# Editing a nanobody against a SHOCT domain-containing protein

The target is a SHOCT domain-containing protein from *Bifidobacterium fermentum*.

Target sequence: MKRSVREDVVDALKPHKVNWSNKQTLLNLSESLSSNETVTALEYVRCHKDGGYLSLSNQRILFTGMAISISLSAMRISIPISTITSVDIRGRLLRSLYISTAGQSYEFTSLSESFAQCIVNAVSEHVPQTSSGPIDSADRLLKLKQLLDAGVLTQGEYEAKASVLKSAL

Starting nanobody, numbered sequentially along the chain: QVQLQESGGGLVQAGGSLRLSCAASGTDFSLATLGWYRQAPGKEREFVATIDRGGFPDYADSVKGRFTISRDNAKNTVYLQMNSLKPEDTAVYYCAVADAPQGGEPYWGQGTQVTVSS

All structures and outcomes here come from a structural model, so they are plausible predictions that no experiment has checked.

## Step 1: T33W, D52F, G104S

In the starting nanobody, our first baseline, Thr33 of CDR1 rests on target Leu93, and Gly104 of CDR3 grazes target Leu94. Asp52 of CDR2 forms a salt bridge with target Arg95, touches Ser112 and hydrogen-bonds to the Glu113 backbone.

The calculation strongly disfavors the three edits. No reliable binding mode emerges. Phenylalanine cannot replace the aspartate's polar bonds and tryptophan may crowd Leu93, though their effects cannot be separated.

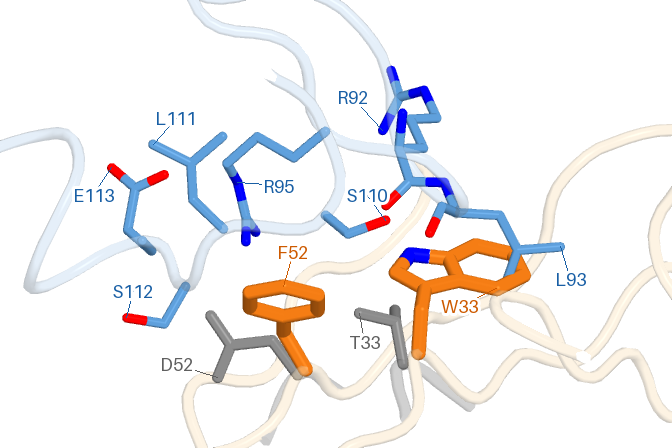
T33W and D52F overlaid on the baseline pose near target Leu93, Arg95 and Glu113, with old side chains gray, new ones orange and target residues blue. Each close-up shows one of several predicted models, with close polar atoms joined by dashes; the text follows the consensus of the predictions, so the two can differ.

## Step 2: R53F, F56G

Both edits fall in CDR2. Arg53 lies against target Glu43 and hydrogen-bonds to the backbones of Tyr44 and Ser110, while the binder's Phe56 leans on target Glu113.

This pair underperforms badly in silico, and the model cannot place the nanobody with confidence. The loss of arginine's hydrogen bonds is a plausible cause, as is the removal of the whole side chain at 56.

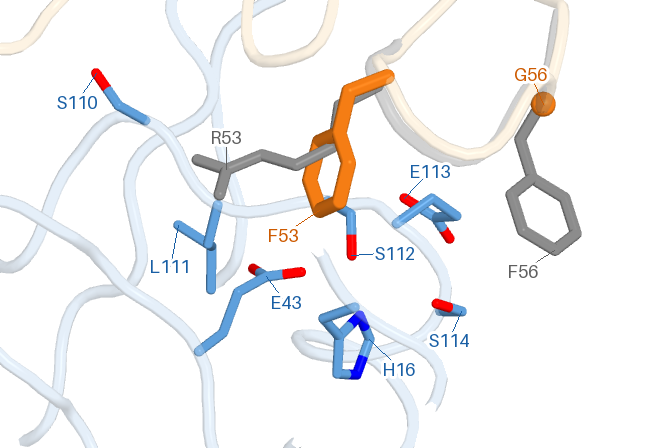
R53F and F56G superposed on the baseline pose, with target Glu43, Ser110 and Glu113.

## Step 3: D52A, D58L

These edits neutralize two CDR2 aspartates: Asp52, paired with target Arg95, and Asp58, paired with target Arg92.

The variant is heavily disfavored by the calculation and has no dependable pose. Nonpolar side chains probably suit this basic target loop poorly, but the two salt bridges need not matter equally.

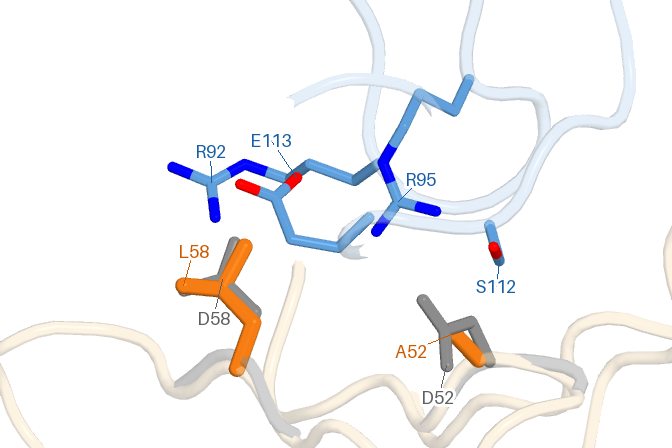
D52A and D58L laid onto the baseline pose beside target Arg92 and Arg95.

## Step 4: D28E, T33L, A96K

Asp28 in CDR1 has no steady partner. Thr33 and the CDR3 residue Ala96 both meet target Leu93.

In silico, the combination underperforms by a wide margin. With no trustworthy complex to inspect, I suspect crowding: two small residues around the target leucine grow, and one brings a charge up to its hydrophobic surface.

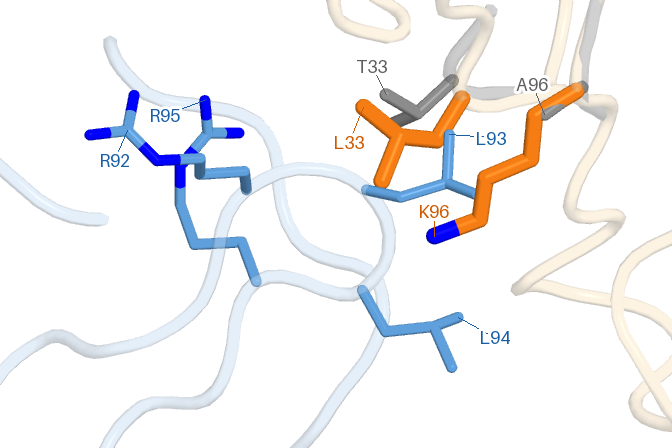
T33L and A96K overlaid on the baseline pose around target Leu93 and Leu94.

## Step 5: D28Q, T50D

The binder's Asp28 makes no lasting contact, whereas Thr50 in CDR2 sits against target Arg92 and Leu93.

The calculation disfavors this pair sharply, leaving the docking uncertain. An aspartate near an arginine looks attractive, but burying it beside a leucine may cost more in lost hydration than the charge pairing returns.

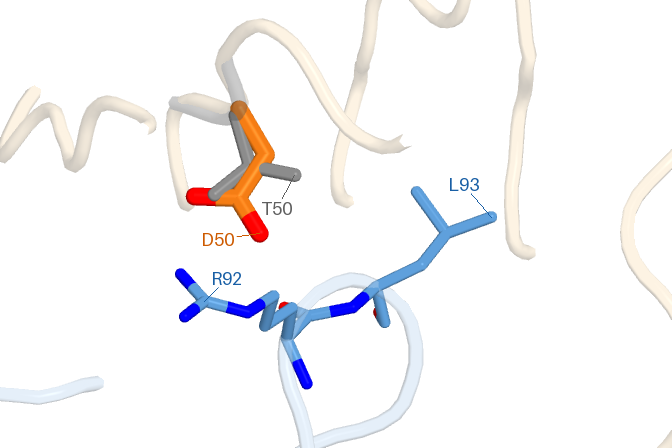
T50D placed on the baseline pose next to target Arg92 and Leu93.

## Step 6: R53S, G103S

Serine replaces both Arg53, which reaches the target backbone at Tyr44 and Ser110, and Gly103 of CDR3, which brushes target Arg46.

The result underperforms severely in silico, and no clear pose is found. A serine at 53 is probably too short to make the arginine's hydrogen bonds, although the glycine edit may contribute.

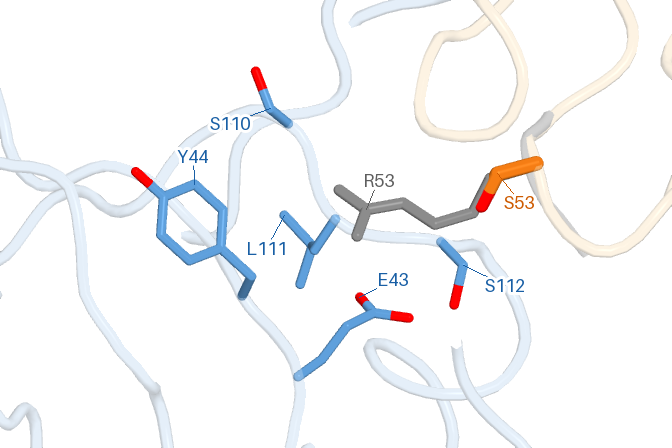
R53S superposed on the baseline pose, with target Glu43, Tyr44 and Ser110.

## Step 7: D52P, F56V, G103L

In the baseline, Asp52 pairs with target Arg95, Phe56 covers target Glu113, and Gly103 just reaches target Arg46.

These edits are strongly disfavored by the calculation, which settles on no convincing complex. Proline removes the carboxylate and restricts the backbone, so it may upset both the chemistry and the shape of CDR2.

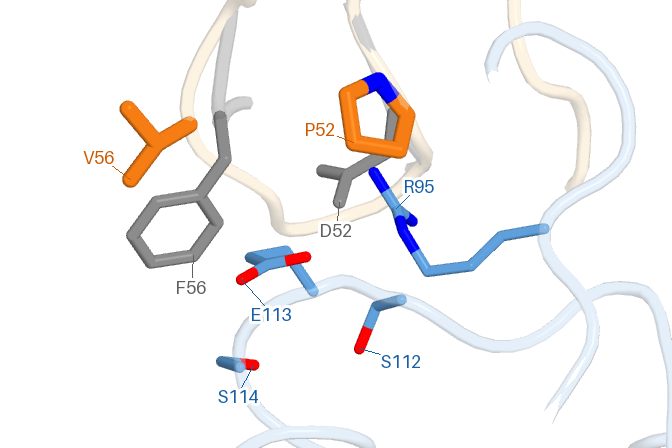
D52P and F56V laid onto the baseline pose near target Arg95, Ser112 and Glu113.

## Step 8: D52N, R53Q, A100G

Neutral amides replace Asp52, the partner of target Arg95, and Arg53, the neighbor of target Glu43. Ala100 in CDR3 lightly touches target Tyr44, Arg46 and Ser110.

The variant greatly underperforms the baseline in silico, and its binding mode is unresolved. Polarity alone may not substitute for charge and reach at 52 and 53, but glycine could also loosen CDR3.

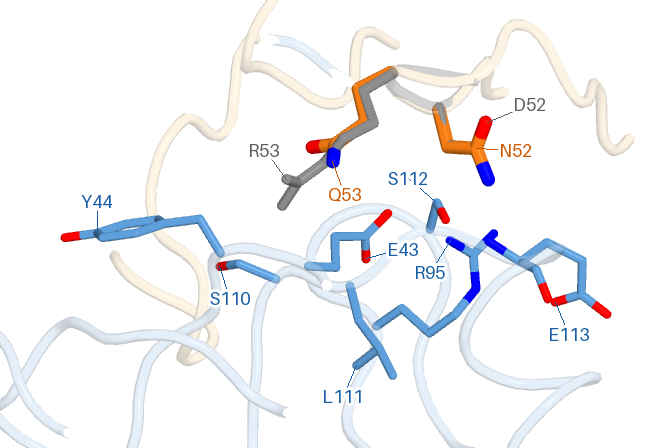
R53Q and D52N overlaid on the baseline pose, with target Glu43, Tyr44, Arg95 and Ser110.

## Step 9: D28R, P106V

One edit reverses the charge of Asp28, which has no regular target contact. The other replaces Pro106 of CDR3, which lies against target Leu93.

The calculation is essentially indifferent, so the starting design remains the baseline. Arg28 finds no steady partner, and Val106 contacts target Leu93 and Leu94. Valine seems to do much the same hydrophobic job as proline.

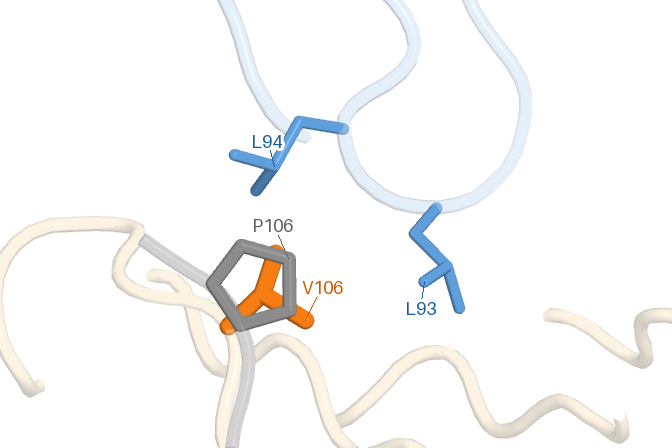
P106V beside target Leu93 and Leu94.

## Step 10: S30Y, G104N

Ser30 in CDR1 makes a glancing contact with target Lys17, as Gly104 does with target Leu94.

This pair is favored by the calculation and becomes the baseline. Tyr30 grazes target Trp20, and Asn104 lightly meets target Arg46, His48 and Leu94. Elsewhere, Arg53 gains a salt bridge to target Glu43 and Ala100 a backbone hydrogen bond to target Arg46. The benefit may therefore be indirect, through better seating of the loops.

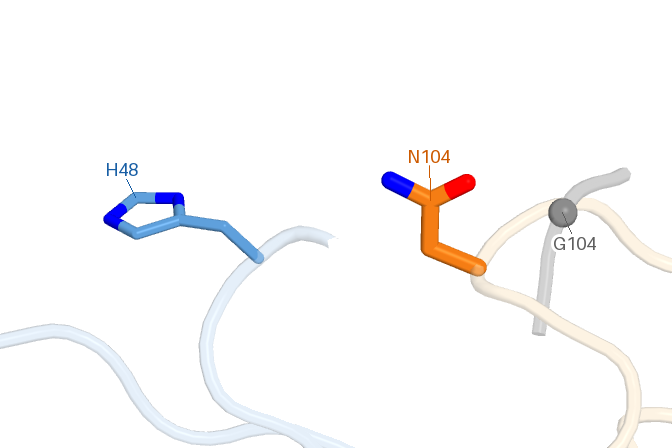
G104N with target His48.

## Step 11: G103D, N104R

Two adjacent CDR3 positions acquire charges. Gly103 skims target Arg46, and Asn104 has light contacts with target Arg46, His48 and Leu94.

The edits underperform in silico and are dropped. Asp103 only brushes Arg46, while Arg104 sits loosely by Arg46 and His48. The binder's Pro101 gains a backbone hydrogen bond to Arg46 and its Pro106 a contact with Leu94, but Arg53 loses its salt bridge to target Glu43 and its contact with Ser112. Those CDR2 losses may outweigh the gains.

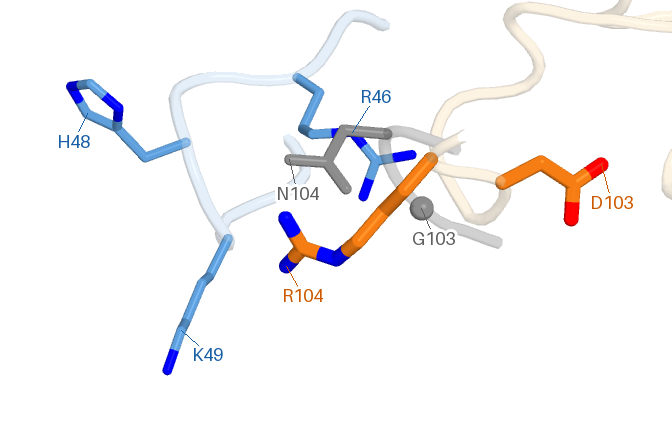
N104R and G103D near target Arg46, His48 and Lys49.

## Step 12: T50I, A100G

Thr50 nestles against target Arg92 and Leu93. Ala100 now rests on target Tyr44 and makes its backbone hydrogen bond to target Arg46.

The calculation heavily disfavors the change. The pose shifts, leaving Ile50 in only faint contact with target Arg92, Leu93 and Arg95, and Gly100 with target Arg46 and Ser110. Extra bulk at 50, extra flexibility at 100, or both could unseat the nanobody.

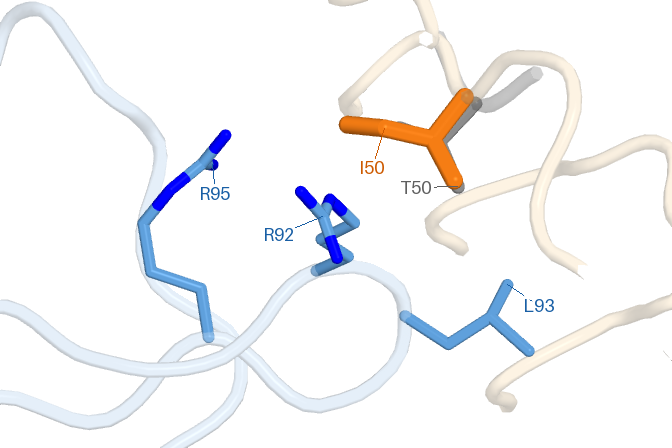
T50I with target Arg92, Leu93 and Arg95.

## Step 13: T50F, F56E

An aromatic ring replaces Thr50 beside target Arg92 and Leu93, and an acid replaces Phe56 against target Glu113.

This design underperforms drastically in silico and yields no credible pose. The ring may not fit at 50, and Glu56 would probably repel the target glutamate.

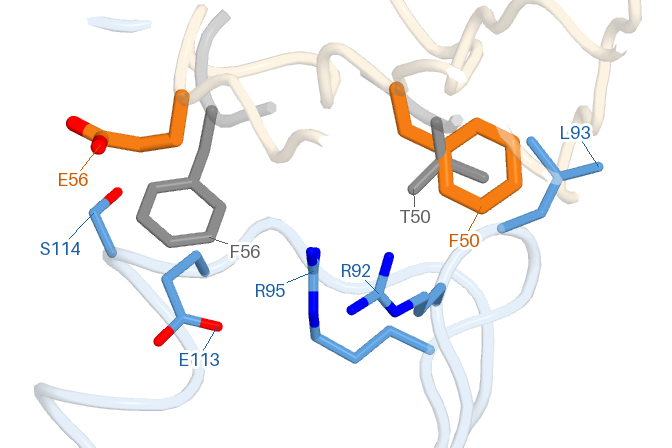
T50F and F56E superposed on the baseline pose near target Arg92, Leu93 and Glu113.

## Step 14: L31I, F56Y, P101M

Each CDR receives one edit. Leu31 contacts target Trp20, Phe56 target Glu113, and Pro101 target Tyr44.

Together they outperform the baseline in silico, and all three are carried forward. Ile31 brushes target Val18 and Tyr44, while Tyr56 and Met101 keep their predecessors' partners. The binder's Tyr37 now reaches target Leu93, and its Ala100 settles against target Val45 and Arg46. Closer overall packing is a likely explanation, though no single edit can take the credit.

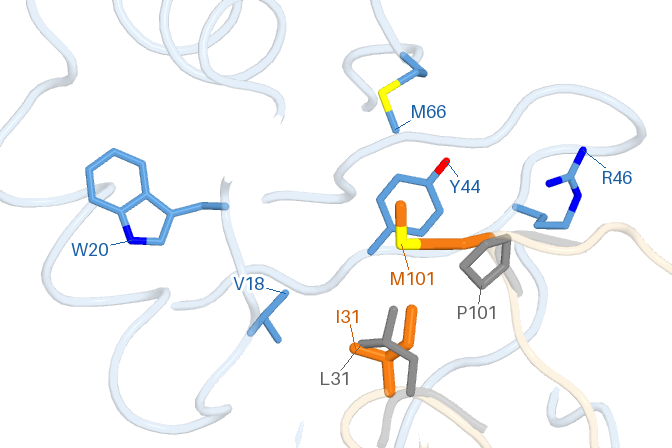
P101M and L31I among target Val18, Trp20, Tyr44 and Arg46.

## Step 15: Y30D, A100P

Tyr30 currently leans on target Lys17. Ala100 lies along the target strand from Tyr44 to Arg46, with a backbone hydrogen bond to Arg46.

The calculation favors the pair, making it the new baseline. Asp30 has no steady contact, but Pro100 keeps the alanine's interactions and adds target Ser110. The binder's Ile31 closes onto Tyr44, while its Ala98 loses target Leu94. Proline plausibly fills more space and stiffens CDR3 in a suitable shape, although Y30D may also contribute.

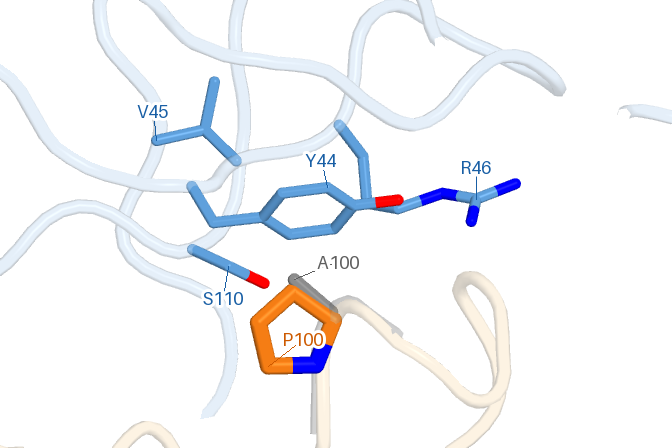
A100P against target Tyr44, Val45, Arg46 and Ser110.

## Step 16: P100A, P106A

Two CDR3 prolines become alanine. Pro100 covers target Tyr44, Val45, Arg46 and Ser110, and Pro106 touches target Leu93.

The variant is disfavored by the calculation, so both prolines stay. Ala100 holds the strand but loses Ser110, and Ala106 scarcely reaches Leu93, although Ala98 regains target Leu94. Smaller contact surfaces and a looser loop could both account for the decline.

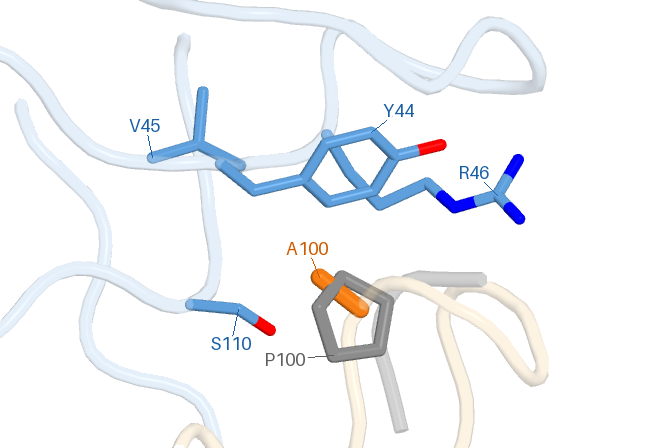
P100A with target Tyr44, Val45, Arg46 and Ser110.

## Step 17: Y56R, Y59E

In CDR2, Tyr56 lies against target Glu113, and Tyr59 grazes target Arg92.

The result is about level in silico, and the baseline stands. Arg56 keeps the Glu113 contact with no salt bridge evident, and Glu59 has no steady partner. Position 56 apparently accepts a long basic side chain in place of a ring.

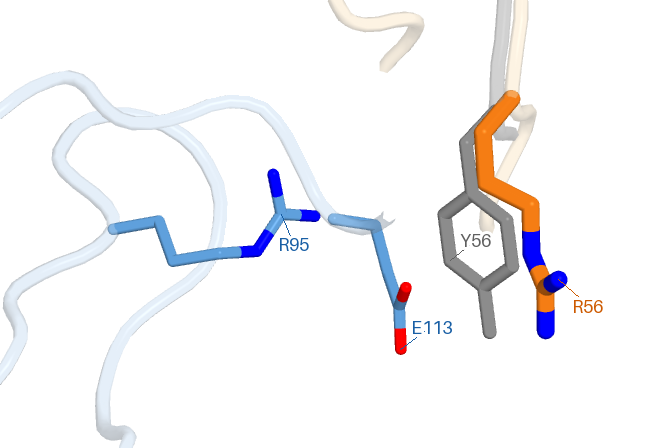
Y56R near target Arg95 and Glu113.

## Step 18: D58T, A96S

The binder's Asp58 forms a salt bridge with target Arg92, and its Ala96 touches target Leu93.

The calculation neither favors nor disfavors these edits, and they are not kept. Thr58 gives up the salt bridge and only brushes target Arg95, while Ser96 preserves the Leu93 contact. That bridge thus seems dispensable, which points to D52A as the likelier culprit in step 3.

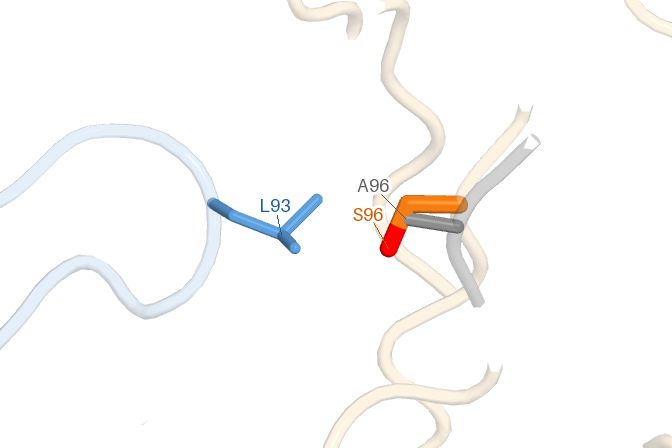
A96S beside target Leu93.

## The final design and what the target wants

The best design is the baseline from step 15, which carries S30D, L31I, F56Y, A100P, P101M and G104N. It far outperforms the start in silico, and its interface is confidently predicted.

Final sequence: QVQLQESGGGLVQAGGSLRLSCAASGTDFDIATLGWYRQAPGKEREFVATIDRGGYPDYADSVKGRFTISRDNAKNTVYLQMNSLKPEDTAVYYCAVADPMQGNEPYWGQGTQVTVSS

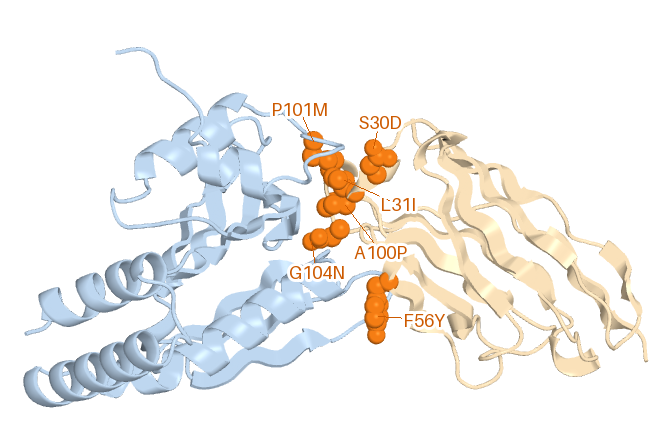
The final complex, with the target pale blue, the binder pale orange and side chains that differ from the start as orange spheres.

The predictions favor a binder that surrounds target Leu93 with compact side chains: Thr33, Thr50, Ala96, Ala98 and Pro106, with framework Phe47 against the neighboring target Arg92. Serine at 96 and valine at 106 appear tolerated.

In CDR2, they favor an aspartate at 52 for target Arg95 and the Glu113 backbone, and an arginine at 53 for target Glu43 and the Tyr44 and Ser110 backbones. Position 56 suits a large aromatic or basic residue over Glu113, while the acid at 58 looks optional.

Along the target strand from Tyr44 to Arg46, the preference is for close nonpolar packing from Ile31, Pro100 and Met101, supported by the backbone hydrogen bond from Pro100. In the final model, Asn104 also hydrogen-bonds to the backbone of target His48.

The predictions argue against replacing Asp52 or Arg53, adding bulk or charge at 33, 50 or 96, placing a small or acidic residue at 56, or putting glycine at 100. Because every step combines edits, each of these single-position preferences remains an inference.